Designing an antibody against a TubC docking domain

How do you grip a surface that mixes carboxylates, which are costly to pull out of water, with histidines and small nonpolar patches? That is the problem at this mostly helical site on a TubC N-terminal docking domain-containing protein from Comamonadaceae. All structures and binding effects here are model predictions, not experimental findings.

Target: MTPESILELLWAQGFTVCLVERYRLAVSPASTLQDSQRELLRANKAAIVAALREADSIIADLLKAAMLACDHHGDNPAAREAMCADCLATPPHLRADLLAHFKQTYRGQA

Starting antibody Fv: VH: EVKLQESGGGLVQPGGSLKLSCATSGFTPGPFLLYWVRQTPEKRLEWVAYISIQSGAIYYPDTVKGRFTISRDNAKNTLYLQMSRLKSEDTAMYYCARTEAVSREDYWGQGTTVTVSS VL: DIVLTQSPSSLSASLGDTITITCHASQNIGYDLSWYQQKPGNIPKLLIYKASRLQTGVPSRFSGSGSGTGFTLTISSLQPEDIATYYCQQDYSLPYTFGGGTKLEIK

Modelled complex:
């Protein structure tokens, strides 16, 4: 499985996976993890850590792309604030696809 | 291709309950709004529930607040509307709708009919 | 809640006519008004957003104007497929609300 597929699976099951100190995985809620889920995380730790670092590195670009889209549509301040909150709430494994979606949709405007 | 399909409508007596489902497919990753809109027999449109999928923000207008509950199941890509203490004025066609926040495209399902009658 | 009042409630016109439909908001909503078309037996379809911006795939004979409290939908060169009910809708503040609709019939 790819690290993105693992993160998607766990997210769909109600878990949040994040980085601590740039190299450790933290999973919430940890108390409900099953042994199969723990093994999946352990066996793929390095790949998941790399994917989460990549997702963190694109946040600034993602917000910039989102604000350009808001500029294009003439969004009011409340709508811009909601877009920003939704982009920041986007699960790490979906951030790159979201950024690509913004870039493809508004090609030639950024 | 984004698709939305409602189900779970039917005939129910006043005070009863129904749970509507909106099956969704073809999602583009990212922020988007899902909402339930109803159309009365008099053809008036009324927004009845809203959820932001990413942030989880939920809103209900006062006409249904405390009686209707919107929820989702990410594993099944399904949005739900739990309706309780139904009144005759809740009789309507119920649509599931989505605004794609990146592209701003607007999508509606075909609707499911709820009739509240004794 | 922001009340949207549409006028007229119904309208009959001939093919090729130009018609206008108005929407009045109970408070200033800037440009945050959309127009929907609902043909008989069909789901609502977004025509115009932000008062005047055409949605992709909408014919240019549809146009919108206005800001603040007063808004207008104009349909020029009326076609048979324009038989529908037209709704305005505000997304300025929650709860989002719809106008009462304008039923358009063609003689």

Binder residues are marked HC (heavy chain) or LC (light chain), numbered sequentially along each; unmarked residues are the target's. Each trial is made on, and compared with, the best design so far.

Trial 1 mutates HC Arg104 to Glu. This CDR-H3 arginine lies against His73 and forms a salt bridge with Asp75. Computed binding goes down sharply. No reliable pose emerges, plausibly because an attraction to Asp75 becomes a repulsion.

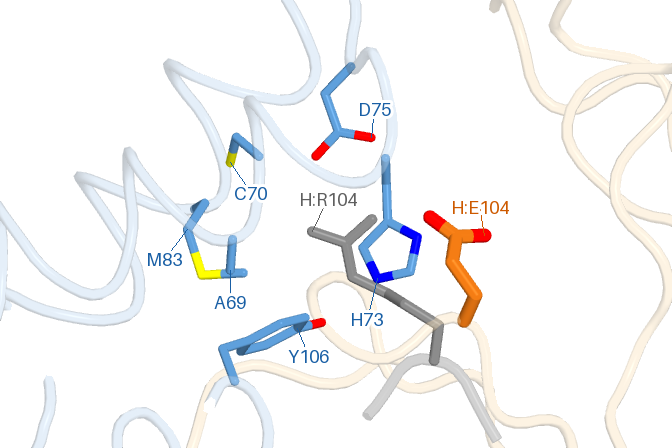
HC Arg104 to Glu, laid onto the earlier pose near His73 and Asp75, with the old side chain gray, the new one orange and target residues blue. These views use one predicted model apiece and draw its polar contacts as dashes; the text goes by what most predictions agree on, which may be fewer bonds.

Trial 2 changes HC Val102 to Phe. The valine, also in CDR-H3, nestles against His101, Phe102 and Thr105, and makes a backbone hydrogen bond to Tyr106. The variant badly underperforms in silico. Its placement is uncertain, but the ring may be too big for the space.

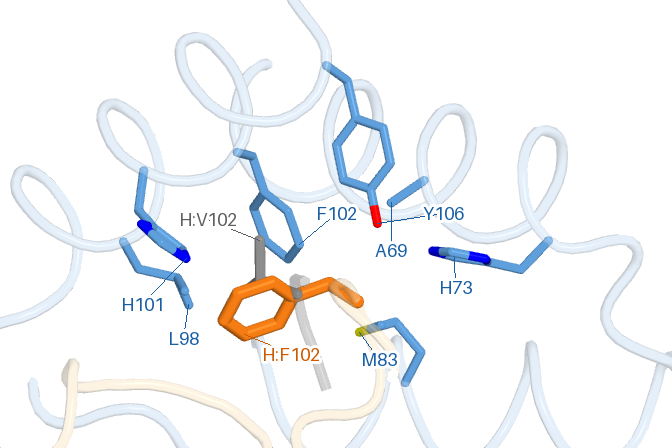
HC Val102 to Phe, with His101, Phe102 and Tyr106.

Trial 3 combines HC Gly30 to Ser, HC Pro31 to Ser and HC Ser52 to Asp. In CDR-H1, the glycine grazes Leu98 and the proline rests on Asp86 and Leu98; the CDR-H2 serine hydrogen-bonds to Asp86. Computed binding goes down steeply, with no dependable pose. An acid beside Asp86 is one suspect, an altered CDR-H1 shape another.

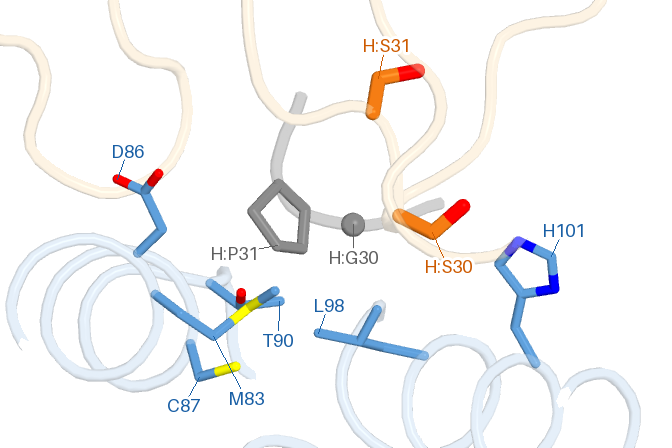
HC Pro31 to Ser and HC Gly30 to Ser, laid onto the earlier pose near Asp86 and Leu98.

Trial 4 takes HC Val102, in its niche by His101, Phe102 and Thr105, to Tyr. This underperforms in silico by a wide margin. Again the pose is unresolved, and the similar results for both aromatics suggest a size limit.

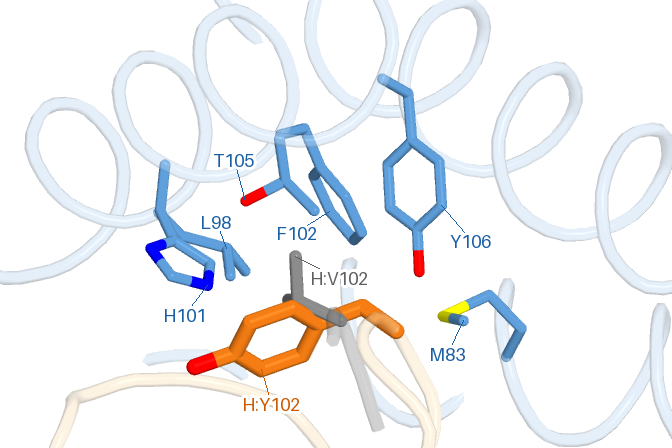
HC Val102 to Tyr, with His101, Phe102, Thr105 and Tyr106.

Trial 5 makes HC Thr28 to Gly, HC Arg104 to Asp and LC Lys50 to Pro. The threonine brushes His101, while both basic residues pair with Asp75. There is a large drop in computed binding. No trustworthy pose remains; swapping Asp75's positive partners for an acid and a proline is the likeliest cause.

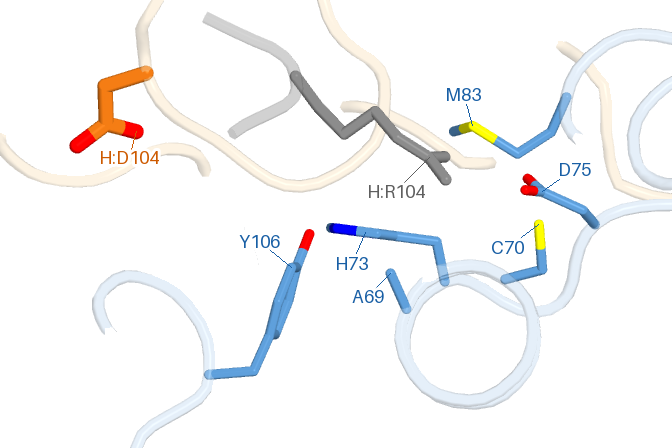
HC Arg104 to Asp, laid onto the earlier pose near His73 and Asp75.

Trial 6 brings HC Ser52 to Arg, HC Gln54 to Ile and HC Ser103 to Thr. HC Ser52 hydrogen-bonds to Asp86, HC Gln54 leans on it, and HC Ser103 skims Thr105 and Tyr106. Computed binding goes up, and all three carry forward. The arginine forms a salt bridge with Asp86 and touches Ala82, the isoleucine covers Asp86, Ala89 and Thr90, and the threonine stays peripheral. HC Pro29 loses its contact with Asp97. Charge pairing and extra nonpolar contact could both contribute.

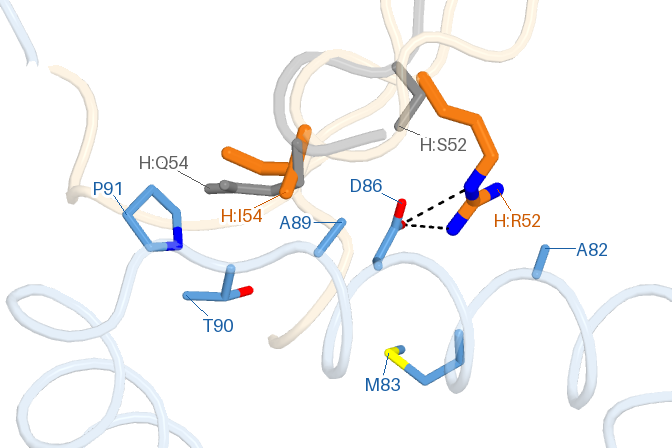
HC Gln54 to Ile and HC Ser52 to Arg, with Ala82, Asp86, Ala89 and Thr90.

Trial 7 changes only HC Ile54, which covers Asp86, Ala89 and Thr90, to Tyr. It outperforms the best design so far in silico and is kept. The ring leaves Asp86 and spreads over Ala89, Thr90 and Pro91. Aromatics sit well against proline, which probably outweighs the loss of HC Glu100's hydrogen bond to His101.

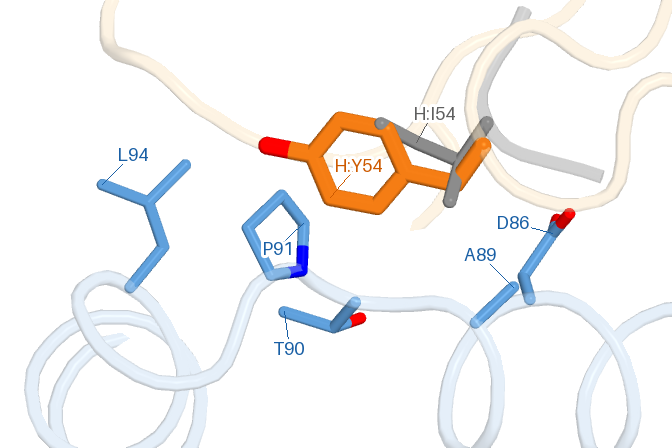
HC Ile54 to Tyr, with Ala89, Thr90 and Pro91.

Trial 8 tests HC Arg104 to Leu, LC Tyr49 to Phe and LC Arg53 to Asn. All three old residues touch His73. HC Arg104 also pairs with Asp75, LC Tyr49 hydrogen-bonds to His73, and LC Arg53 to the His72 backbone. Computed binding goes down heavily. Leucine still meets His73 but cannot pair with Asp75, and both LC positions disengage. New contacts elsewhere apparently cannot offset these polar losses.

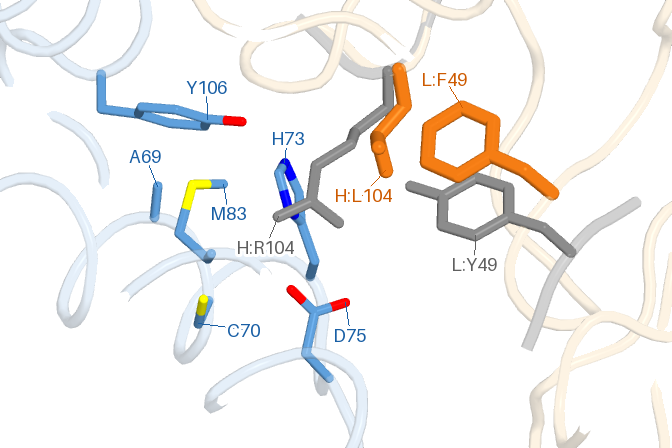
HC Arg104 to Leu and LC Tyr49 to Phe, with His73 and Asp75.

Trial 9 introduces HC Arg52 to Pro, HC Tyr54 to His and LC Tyr92 to Ile. These replace the salt bridge to Asp86, the ring over Ala89 to Pro91, and a glancing contact with Asn76. The combination underperforms in silico. Proline hardly reaches Asp86, histidine keeps only Ala89, and isoleucine still just grazes Asn76. HC Ser55 also loses contacts, so a looser CDR-H2 seems responsible.

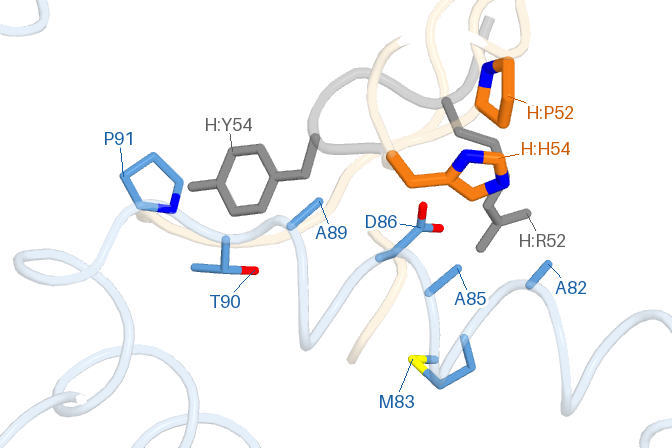
HC Tyr54 to His and HC Arg52 to Pro, with Asp86, Ala89, Thr90 and Pro91.

Trial 10 isolates HC Arg52 to Pro, replacing the residue that touches Ala82 and pairs with Asp86. Down goes computed binding. The salt bridge disappears, as does HC Ser55's backbone hydrogen bond to Asp86. Although HC Tyr54 gains Trp11 and Leu94, a poorly partnered Asp86 likely costs more.

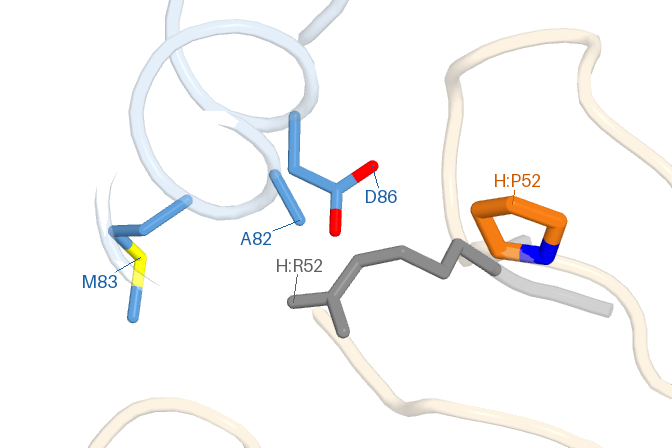
HC Arg52 to Pro, with Ala82, Met83 and Asp86.

Trial 11 groups HC Tyr54 to His, HC Arg104 to Tyr and LC Arg53 to Ile. The old residues engage Ala89 to Pro91, His73 and Asp75, and His72 and His73, respectively. In silico, the variant underperforms severely. Histidine hydrogen-bonds to Thr90 and touches Asp86 and Pro91, tyrosine meets His73 and hydrogen-bonds to Asp75, and isoleucine makes no lasting contact. A neutral hydrogen bond may be a poor substitute for the salt bridge, though no mutation is isolated here.

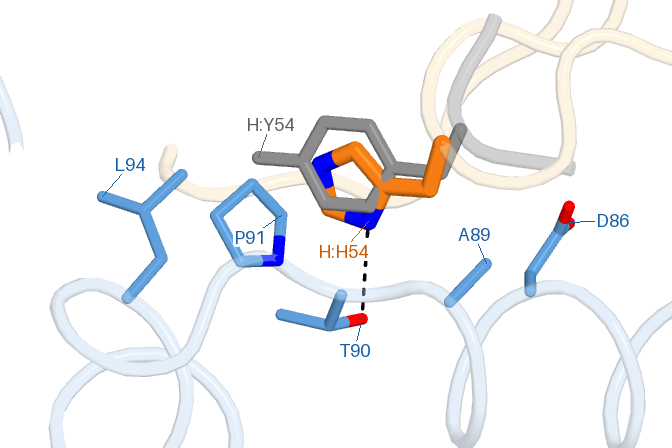
HC Tyr54 to His, with Asp86, Thr90 and Pro91.

Trial 12 makes HC Ser55 to Trp, LC Tyr49 to Gln and LC Arg53 to Leu. The serine touches Ala85 and hydrogen-bonds to Asp86; the LC pair holds His72 and His73. Computed binding stays about level, and the mutations are not kept. Tryptophan lies on Ala82 and Ala85, both LC positions let go, and HC Tyr54 and HC Ala101 gain Trp11 and Met83, respectively. Either the lost contacts matter little or the new ones compensate. This points toward HC Arg104 as the main loss in trials 8 and 11.

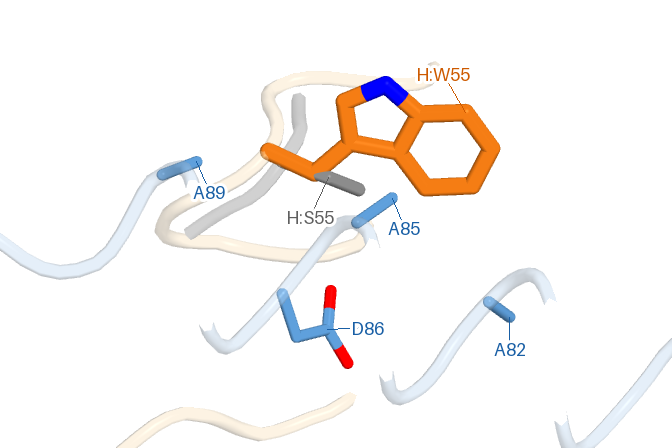
HC Ser55 to Trp, with Ala82, Ala85 and Asp86.

Trial 13 tries HC Pro31 to Asn, HC Ser55 to Pro and LC Asp91 to Ala. HC Pro31 rests on Asp86 and Leu98, HC Ser55 engages Ala85 and Asp86, and LC Asp91 brushes Asn76. Computed binding goes down. Asparagine and alanine find no stable partner, and the new proline only skims Ala89. Lost packing or distorted loops could explain it.

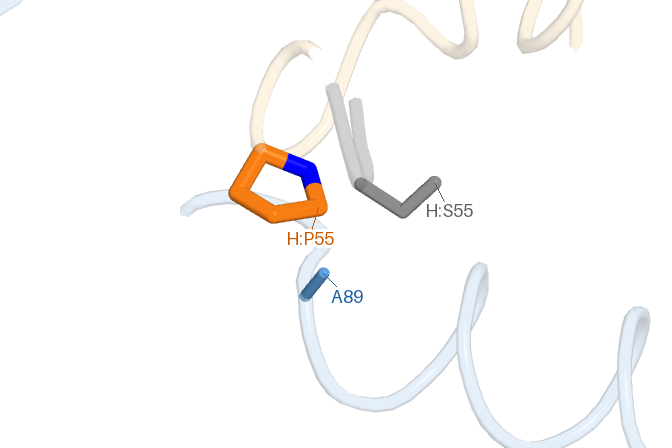
HC Ser55 to Pro near Ala89, with the old binder laid onto the new pose.

Trial 14 combines HC Arg52 to Ser, LC Arg53 to Tyr and LC Asp91 to Asn. The first pairs with Asp86, the second holds His72 and His73, and the third grazes Asn76. This set underperforms in silico. Serine offers Asp86 only a hydrogen bond, tyrosine disengages, and asparagine remains marginal. HC Ser55 and LC Tyr49 lose contacts too. The missing salt bridge is a likely contributor, consistent with trial 10.

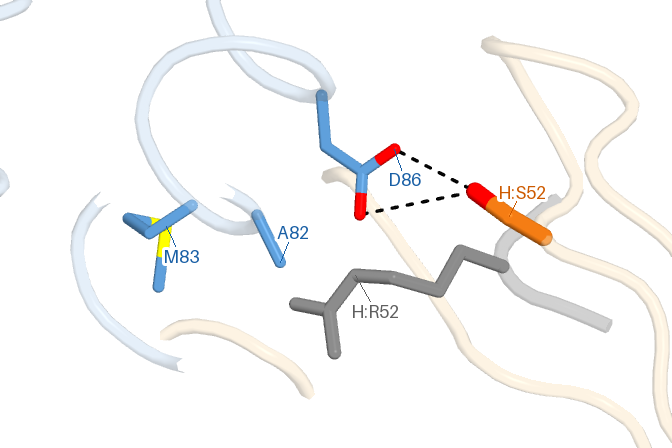
HC Arg52 to Ser, with Ala82, Met83 and Asp86.

Trial 15 mutates HC Pro29 to Arg, HC Ser55 to Lys and LC Tyr92 to Phe. The proline now has no consistent partner, the serine engages Ala85 and Asp86, and the tyrosine brushes Asn76. Computed binding goes up, and all three are kept. The arginine forms a salt bridge with Glu8 and lies against Leu94. Lysine retains only Ala85, phenylalanine stays peripheral, and HC Tyr54 gains Trp11 while HC Arg52 leaves Ala82. The new salt bridge is the most appealing explanation, but it is not tested alone.

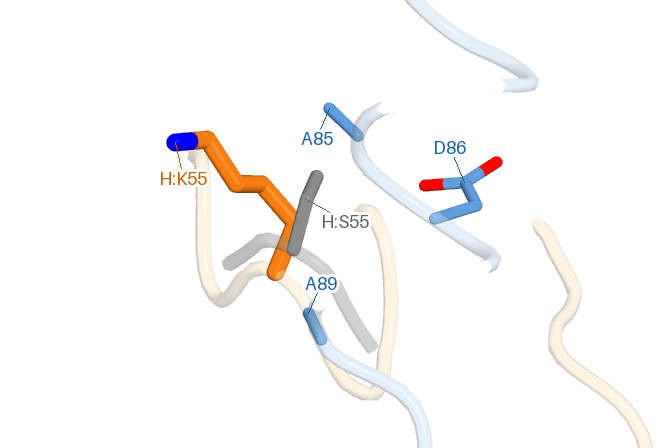
HC Ser55 to Lys, with Ala85, Asp86 and Ala89.

That design is the overall best. It has a confidently modelled interface and far outperforms the start in silico, carrying HC Arg29, HC Arg52, HC Tyr54, HC Lys55, HC Thr103 and LC Phe92.

Final sequence: VH: EVKLQESGGGLVQPGGSLKLSCATSGFTRGPFLLYWVRQTPEKRLEWVAYIRIYKGAIYYPDTVKGRFTISRDNAKNTLYLQMSRLKSEDTAMYYCARTEAVTREDYWGQGTTVTVSS VL: DIVLTQSPSSLSASLGDTITITCHASQNIGYDLSWYQQKPGNIPKLLIYKASRLQTGVPSRFSGSGSGTGFTLTISSLQPEDIATYYCQQDFSLPYTFGGGTKLEIK

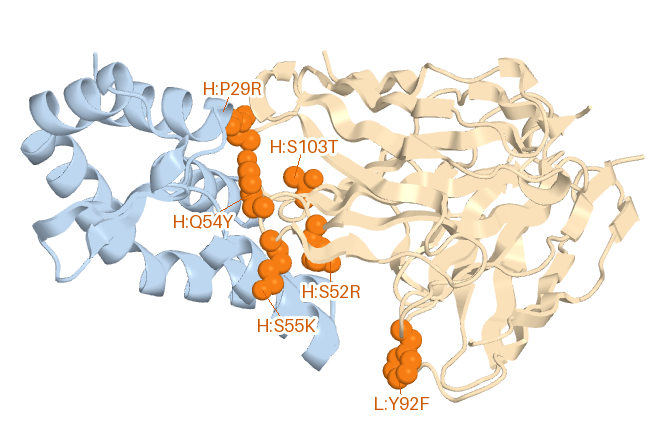
The final complex, with the target pale blue, the binder pale orange and side chains that differ from the start as orange spheres.

The predictions favor positive partners for this target's acids: HC Arg104 alongside LC Lys50 for Asp75, HC Arg52 for Asp86 and, less certainly, HC Arg29 for Glu8. They also favor tyrosine at HC 54 over Ala89 to Pro91, a compact valine at HC 102, and probably proline at HC 31. HC 55 tolerates long or bulky side chains, and the LC contacts with His72 and His73 look negotiable. Avoid acids facing Asp75 or Asp86, neutral replacements for the arginines at HC 52 and HC 104, and aromatic rings at HC 102.